The site on this DUF5082 domain-containing protein from Enterococcus is a long helical surface where leucines, isoleucines and aromatic rings lie among acidic and other polar side chains. A binder has to cover the hydrophobic stretches while accommodating the polar groups beside them. The starting design is a 70-residue minibinder with two helices joined by an acidic loop.

Target sequence: MSEEKKKDSLDEMIMLNRELQTVTDELDKNKKQIEKLEEADDITQQIYKENTDILDELAYYWKGDKANRFLYTAYEENEYDHKRAMNALDKAQYELEQEQKSLVKKEENLVDKQIKLRQESS

Starting binder sequence: RRFSREEVERFIEFIDEKRKTLKDLRKILRELKKPDDGPDDDPDDDDDDDDPDDAPKKFRKIFAKWLLKR

A model of the two together, with the target as the first chain:
């Protein structure tokens, strides 16, 4: 292998190592965000259940036609808002999972290039 | 891209604000539960809930704000 070819191979290996580190760092950040979303999912379910429990307690202590009209609407609005929140979480989860898949493929391609470059340098 | 990560953080802050509002709703429920010998046979006085400080009216105001938050 000529001296010029050895210099090019070393430069390419240095570049591949830097790119691989960047992808690895991005995968770590992605995993942390997915963990945060899982926690947010749990908290969201707790909040809407707690609001339902609050409405149930209100129904026990506040009676009458106005109470009945408010509670009927309040239960429906709580359910609709819950569904909107869960849809937003589902979209964010899907986007983070697609990003994860893309980063994993990029990592695999960089590792493959490193292996081939080392074999050529034997 | 980074916009999805920023959206996650904003959503967590939004949920924390909703949680704080639930504490206010619980405080109002405690006012309804007080056993001040109240003659709880006032069954249809909600037609006269112009009282700005009655507990059901406070509850309805805060609940409406809870739903309108993004």
């Amino acid at each position: 292998m000529s001296e010029e070819k050895k210099k090019d191979s070393l430069d390419e290996m240095i570049m591949l190592n830097r790119e691989l580190q960047t992808v690895t760092d991005e995968l770590d950040k992605n995993k942390k965000q997915i963990e945060k979303l899982e926690e947010a999912d749990d908290i969201t379910q707790q909040i809407y259940k707690e609001n339902t429990d609050i409405l149930d307690e209100l129904a026990y202590y506040w009676k009458g036609d106005k109470a009945n009209r408010f509670l009927y609407t309040a239960y429906e609005e709580n359910e609709y808002d819950h569904k909107r929140a869960m849809n937003a979480l589902d979209k964010a989860q899907y986007e983070l999972e697609q990003e994860q898949k893309s980063l994993v493929k990029k990592e695999e391609n960089l590792v493959d290039k490193q292996i081939k470059l080392r074999q050529e340098s034997s | 891209r980074r916009f999805s990560r920023e959206e996650v953080e904003r959503f967590i802050e939004f949920i924390d604000e909703k949680r704080k509002t639930l504490k206010d709703l619980r405080k109002i429920l405690r006012e309804l539960k007080k056993p001040d010998d109240g003659p709880d046979d006032d069954p249809d006085d909600d037609d006269d809930d112009d009282d700005p400080d009655d507990a059901p009216k406070k509850f309805r105001k805060i609940f409406a704000k809870w739903l309108l938050k993004r």

All structures and outcomes are computed, not measured, with the effect of each change inferred from how favorable the modelled interface appears. Each mutant is compared with the parent, the best design up to that point.

## Mutant 1

The replacements are R to F at position 5, L to M at 32, D to H at 46 and F to E at 59. The predicted loss is large, and the mutant has no reliable placement on the target. In the parent, F59 of the second helix lies against target I54, L55, L58 and F70. A carboxylate in that hydrophobic patch is the likeliest cause, though the other changes may contribute.

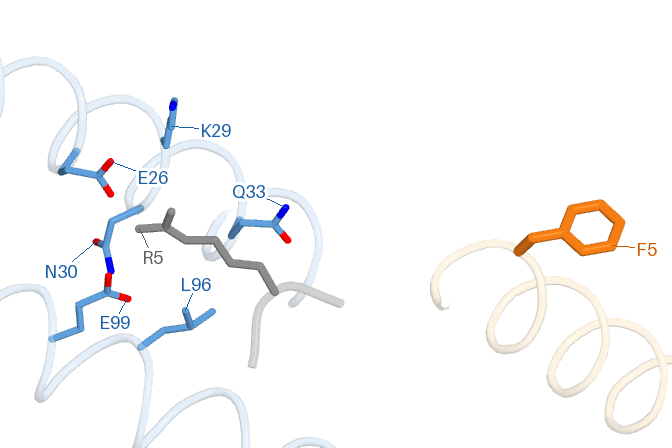
R to F at position 5, overlaid on the parent's pose near target Q33 and L96, with the old side chain gray, the new one orange and target residues blue. Dashes in these pictures mark polar contacts in a single prediction; the discussion ignores those that don't recur across predictions.

## Mutant 2

Changing K to L at position 18, D to Y at both 46 and 47, and W to N at 66 is expected to reduce affinity sharply. The binding mode becomes uncertain. Binder K18 had formed a salt bridge with target D81, and binder W66 had covered target I47, Y48 and N51. Leucine cannot pair with an acid and asparagine offers little nonpolar surface, so either could matter. The two loop aspartates had little or no contact.

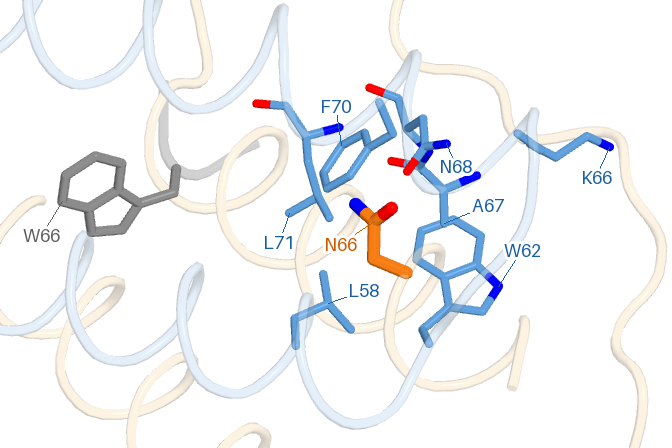
W to N at position 66, overlaid on the parent's pose, with target W62, K66 and F70 drawn.

## Mutant 3

With R to G at position 5, L to P at 29, K to F at 33 and F to G at 59, the design ranks far worse. No dependable complex emerges. Proline probably disrupts the first helix where binder L29 met target I54, E57 and L58, while glycine at 59 removes the ring from the neighboring patch.

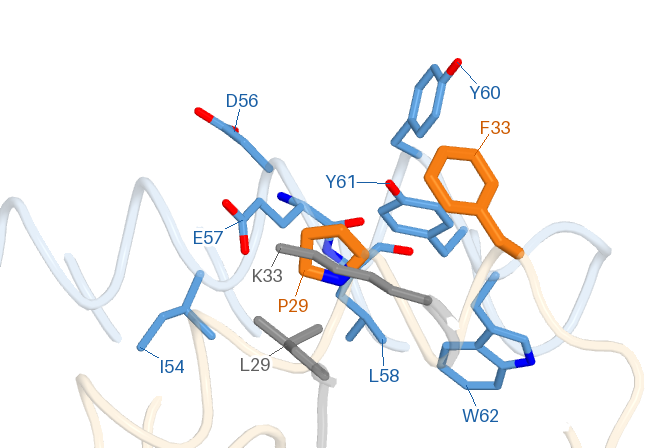
L to P at position 29 and K to F at 33, overlaid on the parent's pose beside target E57, L58 and Y61.

## Mutant 4

This mutant combines I to L at position 12, L to S at 32, F to L at 63 and W to A at 66. Predicted affinity decreases steeply, and the pose is unresolved. Binder I12 and L32 only grazed the target, whereas F63 rested on target L55, F70 and A74. Shrinking both F63 and W66 plausibly leaves the second helix too little surface to pack with.

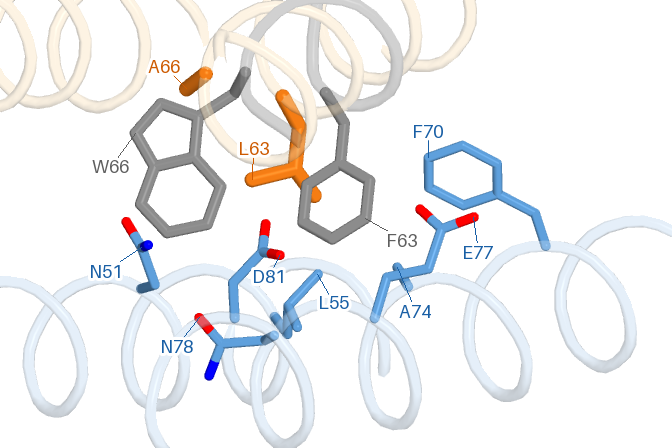
F to L at position 63 and W to A at 66, with target N51, L55, F70 and A74.

## Mutant 5

F to M at position 11 and W to Y at 66 together bring a large predicted loss. The model cannot settle on a placement. Flexible methionine may substitute poorly for the ring that met target L89. Tyrosine keeps a ring at 66 but adds a hydroxyl that may lack a partner. The two effects cannot be separated.

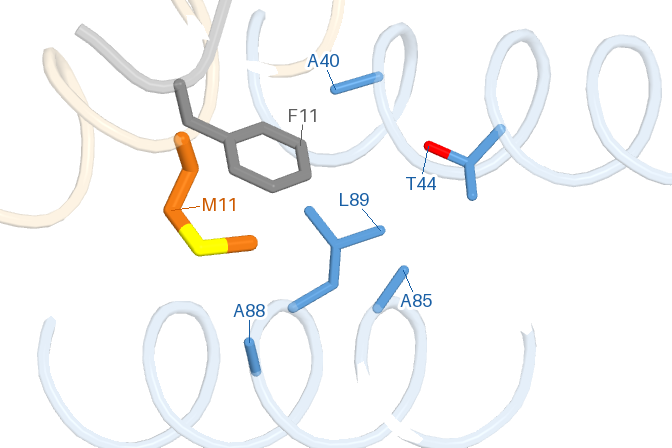
F to M at position 11, near target A40, T44 and L89.

## Mutant 6

Replacing L with F at position 22 and F with H at 63 ranks the design far below the parent, without a trustworthy pose. Binder L22 sat among target I47, E50, N51 and I54, where a ring may be too bulky. Histidine at 63 brings polar nitrogens to a nonpolar contact.

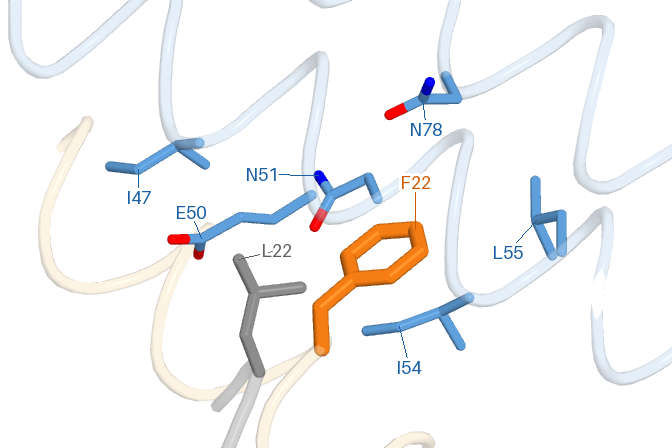
L to F at position 22, among target I47, E50, N51 and I54.

## Mutant 7

Here the replacements are R to A at position 5, R to Q at 19, D to A at 46 and W to L at 66. They are expected to reduce affinity greatly. Binder L66 gives up the tryptophan's packing on target I47 and Y48 and only brushes N51 and D81. Binder A5 nearly loses target Q33, and binder L22 loses target N51. New contacts from binder Q19 to target I47 and from binder K69 to the backbone-mediated link with target R84 apparently do not compensate.

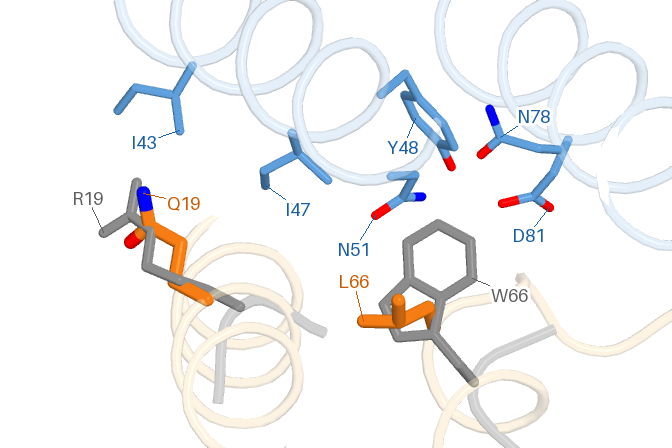
W to L at position 66 and R to Q at 19, with target I43, I47, Y48 and N51.

## Mutant 8

F to Y at position 11 and L to M at 32 give a predicted gain. Binder Y11 keeps the contact with target L89, adds A40 and hydrogen-bonds to T44, so its hydroxyl has a partner. Binder M32 packs against target L58 and W62, where leucine only skimmed L58 and Y61. Either could explain the gain, and both are carried into the new parent.

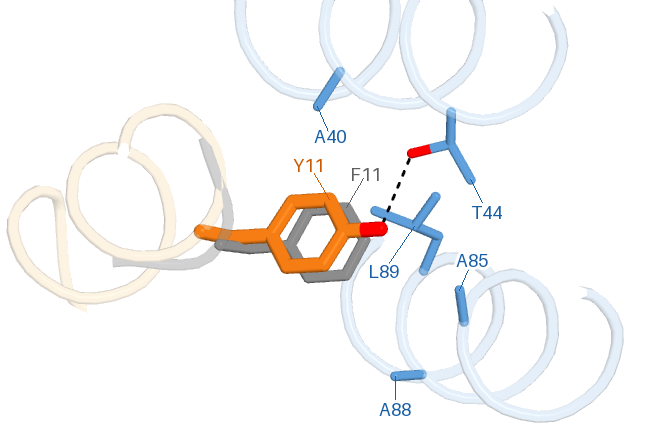
F to Y at position 11, with target A40, T44 and L89.

## Mutant 9

With R to K at position 19 and F to M at 59, predicted affinity decreases markedly. Of the patch that binder F59 covered, M59 retains only target L58, and binder M32 loses target W62. Binder K19 does pack against target I47, and binder F63 gains target N51. The shrunken contact at 59 suggests that this patch needs a broad ring as well as hydrophobicity.

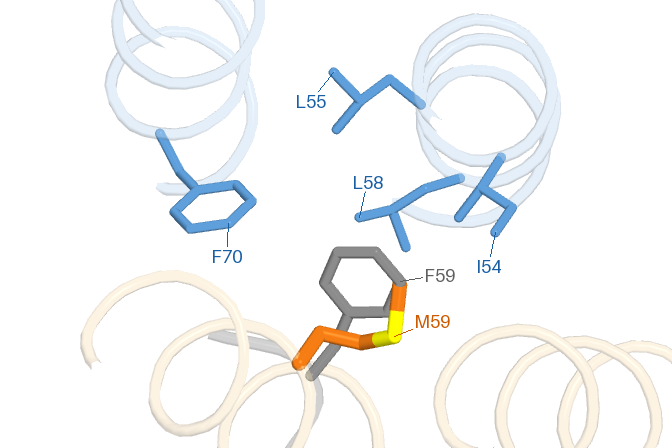
F to M at position 59, facing target I54, L55, L58 and F70.

## Mutant 10

The combination of R to H at position 1, F to W at 3, K to F at 33 and F to V at 59 ranks much worse. Its placement is unreliable. Short, branched valine probably cannot span the surface that binder F59 covered. The larger ring at 3, by target A92, and the removal of the binder's salt bridge to target E57 could also contribute.

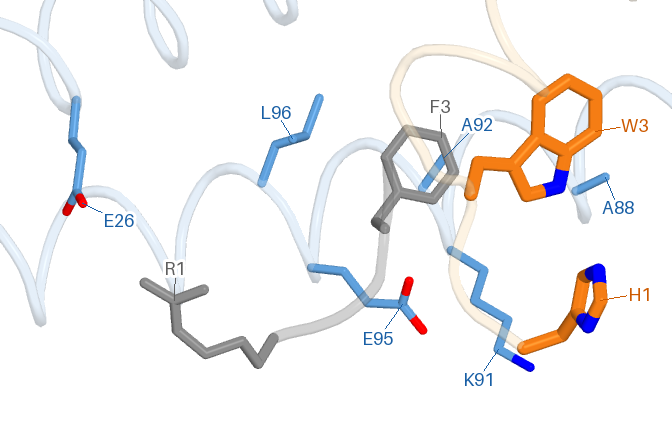
F to W at position 3 and R to H at 1, overlaid on the parent's pose near target A92, E95 and L96.

## Mutant 11

F to M at position 3 and K to G at 33 leave predicted affinity essentially unchanged. Binder M3 takes over the contact with target A92. Binder G33 loses the salt bridge to target E57 and most of the contact with Y61, suggesting that both are dispensable in this setting. The parent is retained.

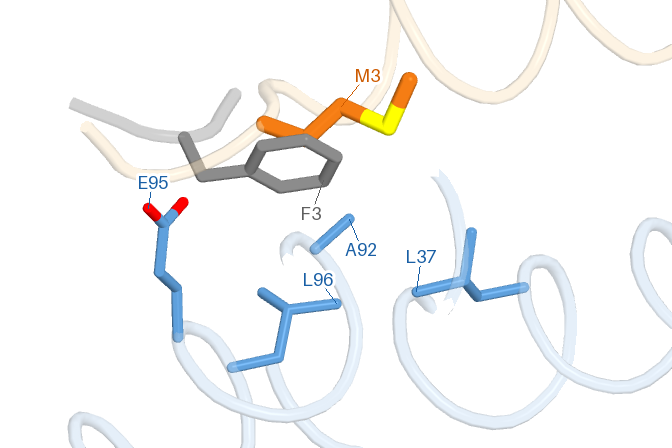
F to M at position 3, near target A92, E95 and L96.

## Mutant 12

Introducing S to L at position 4, L to M at 29, R to E at 60 and W to F at 66 is expected to enhance affinity. Binder L4 reaches target E95, L96 and E99, where serine only grazed Q33. Binder E60 keeps target F70 and gives up W62, but removes a positive charge from beside target K66. Binder F66 preserves the tryptophan's contacts, and M29 keeps target E57 and L58 while losing I54.

Elsewhere, binder Y11 gains packing on target A88 and a hydrogen bond to the A85 backbone. Binder F3, L22 and M32 lose target A92, I54 and W62 respectively, and binder E7 approaches the like-charged target E95. Extra packing and relief of repulsion at 60 are plausible benefits, but no replacement is isolated. All four pass into the new parent.

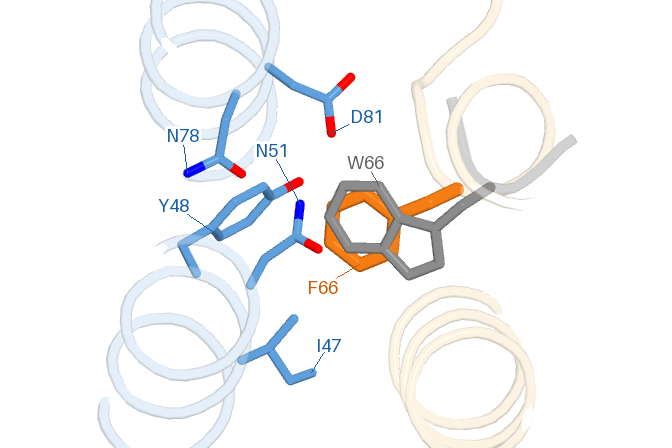
W to F at position 66, against target I47, Y48 and N51.

## Mutant 13

V to G at position 8, I to T at 15, K to Q at 33 and E to D at 60 produce a heavy predicted loss. No clear pose remains. Binder V8 had met target L37 and L96, and binder I15 had met target I43 and I47. Glycine and threonine probably strip too much nonpolar surface from the first helix.

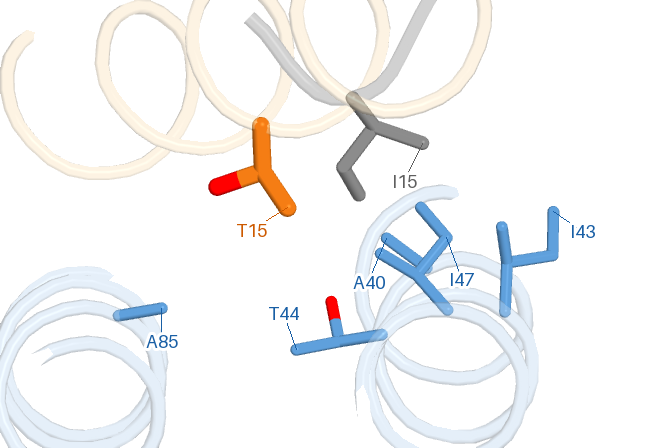
I to T at position 15, overlaid on the parent's pose near target I43, T44 and I47.

## Mutant 14

After R to I at position 19, K to M at 33, F to Y at 66 and L to S at 68, the design ranks far worse. The model finds no convincing complex. Binder R19 had lain along target I43 and I47, while L68 was marginal. Tyrosine at 66 also appeared in mutant 5, which makes its hydroxyl a suspect, although it is never tested alone.

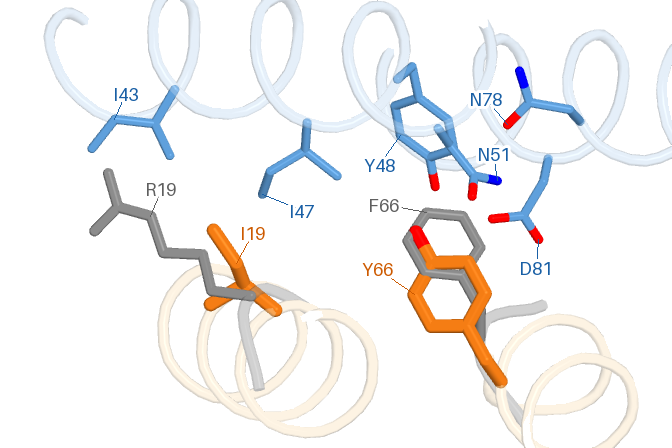
R to I at position 19 and F to Y at 66, overlaid on the parent's pose with target I43, I47, Y48 and N51.

## Mutant 15

This mutant carries R to Y at position 5, L to F at 22, P to R at 56 and E to D at 60. Predicted affinity decreases sharply, and the binder adopts a different pose. Binder Y5 adds target L37, but F22 moves from target I47 and E50 toward I54 and L55. Binder R56 scarcely reaches target W62, and D60 loses target F70. As in mutant 6, a ring at 22 may be hard to accommodate.

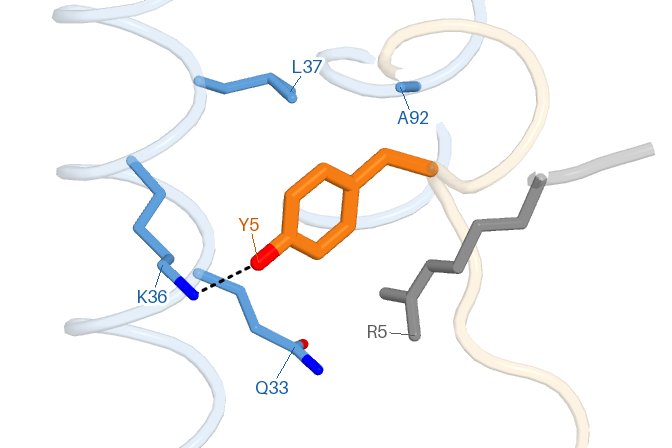
R to Y at position 5 near target Q33 and L37, with the parent binder overlaid on the new pose.

## Mutant 16

R to L at position 19 and M to Y at 29 are expected to reduce affinity considerably. Binder L19 keeps target I43 and I47, while Y29 adds target I54 and a hydrogen bond to E57. These local contacts do not explain the loss. However, binder L25 and R26 lose target I54 and binder K18 loses its packing on target Y48, so the ring may be displacing the helix.

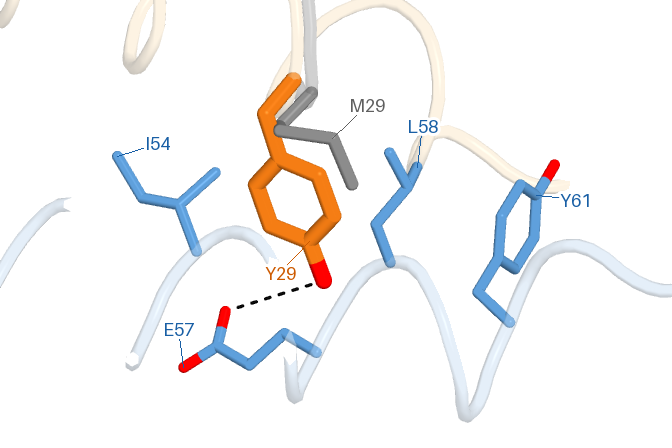
M to Y at position 29, with target I54, E57, L58 and Y61.

## Mutant 17

With K to H at position 33 and R to Q at 70, the design ranks worse. Binder H33 keeps target Y61 but loses the E57 salt bridge, and binder Q70 drops a faint contact with target R84. Since mutant 11 tolerated losing that bridge, it is an unlikely sole cause. Changes farther away may matter: binder M29 gains target I54, but Y11 and F14 lose their contacts around target A85 and A88.

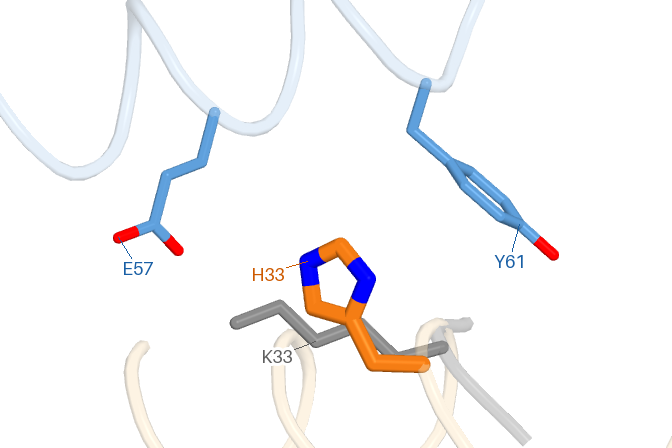
K to H at position 33, beside target E57 and Y61.

## What the target favors

The best design is mutant 12, which ranks far better than the start and has a confidently modelled interface. It carries L4, Y11, M29, M32, E60 and F66.

Final binder sequence: RRFLREEVERYIEFIDEKRKTLKDLRKIMREMKKPDDGPDDDPDDDDDDDDPDDAPKKFEKIFAKFLLKR

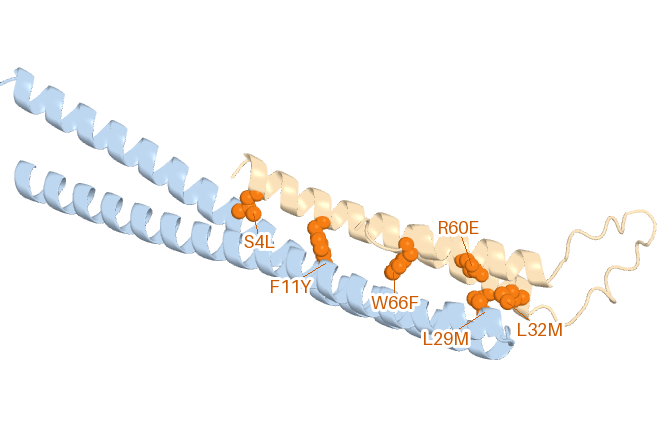
The final complex, with the target pale blue, the binder pale orange and side chains that differ from the start as orange spheres.

The predictions favor nonpolar contact along both binder helices, though the replacements come in groups and individual preferences remain inferences. On the first helix, binder L4 and V8 cover target L96, I15 and L22 flank target I47, and M29 and M32 meet target L58. Binder Y11 combines packing with hydrogen bonds to target T44 and A85. Binder K18 and R26 supply positive charges for target D81 and E50, while the lysine at 33 appears less essential.

On the second helix, the predictions favor phenylalanine at binder positions 59 and 63 for the patch around target L55 and F70, and phenylalanine or tryptophan at 66 for target I47, Y48 and N51. An acidic residue at binder position 60 avoids a like charge beside target K66, with glutamate the form seen in the best design. The changes to avoid are smaller or more polar substitutes for these rings, tyrosine at 66, rings at 22 or 29, proline within the first helix, and loss of nonpolar bulk at 8 and 15.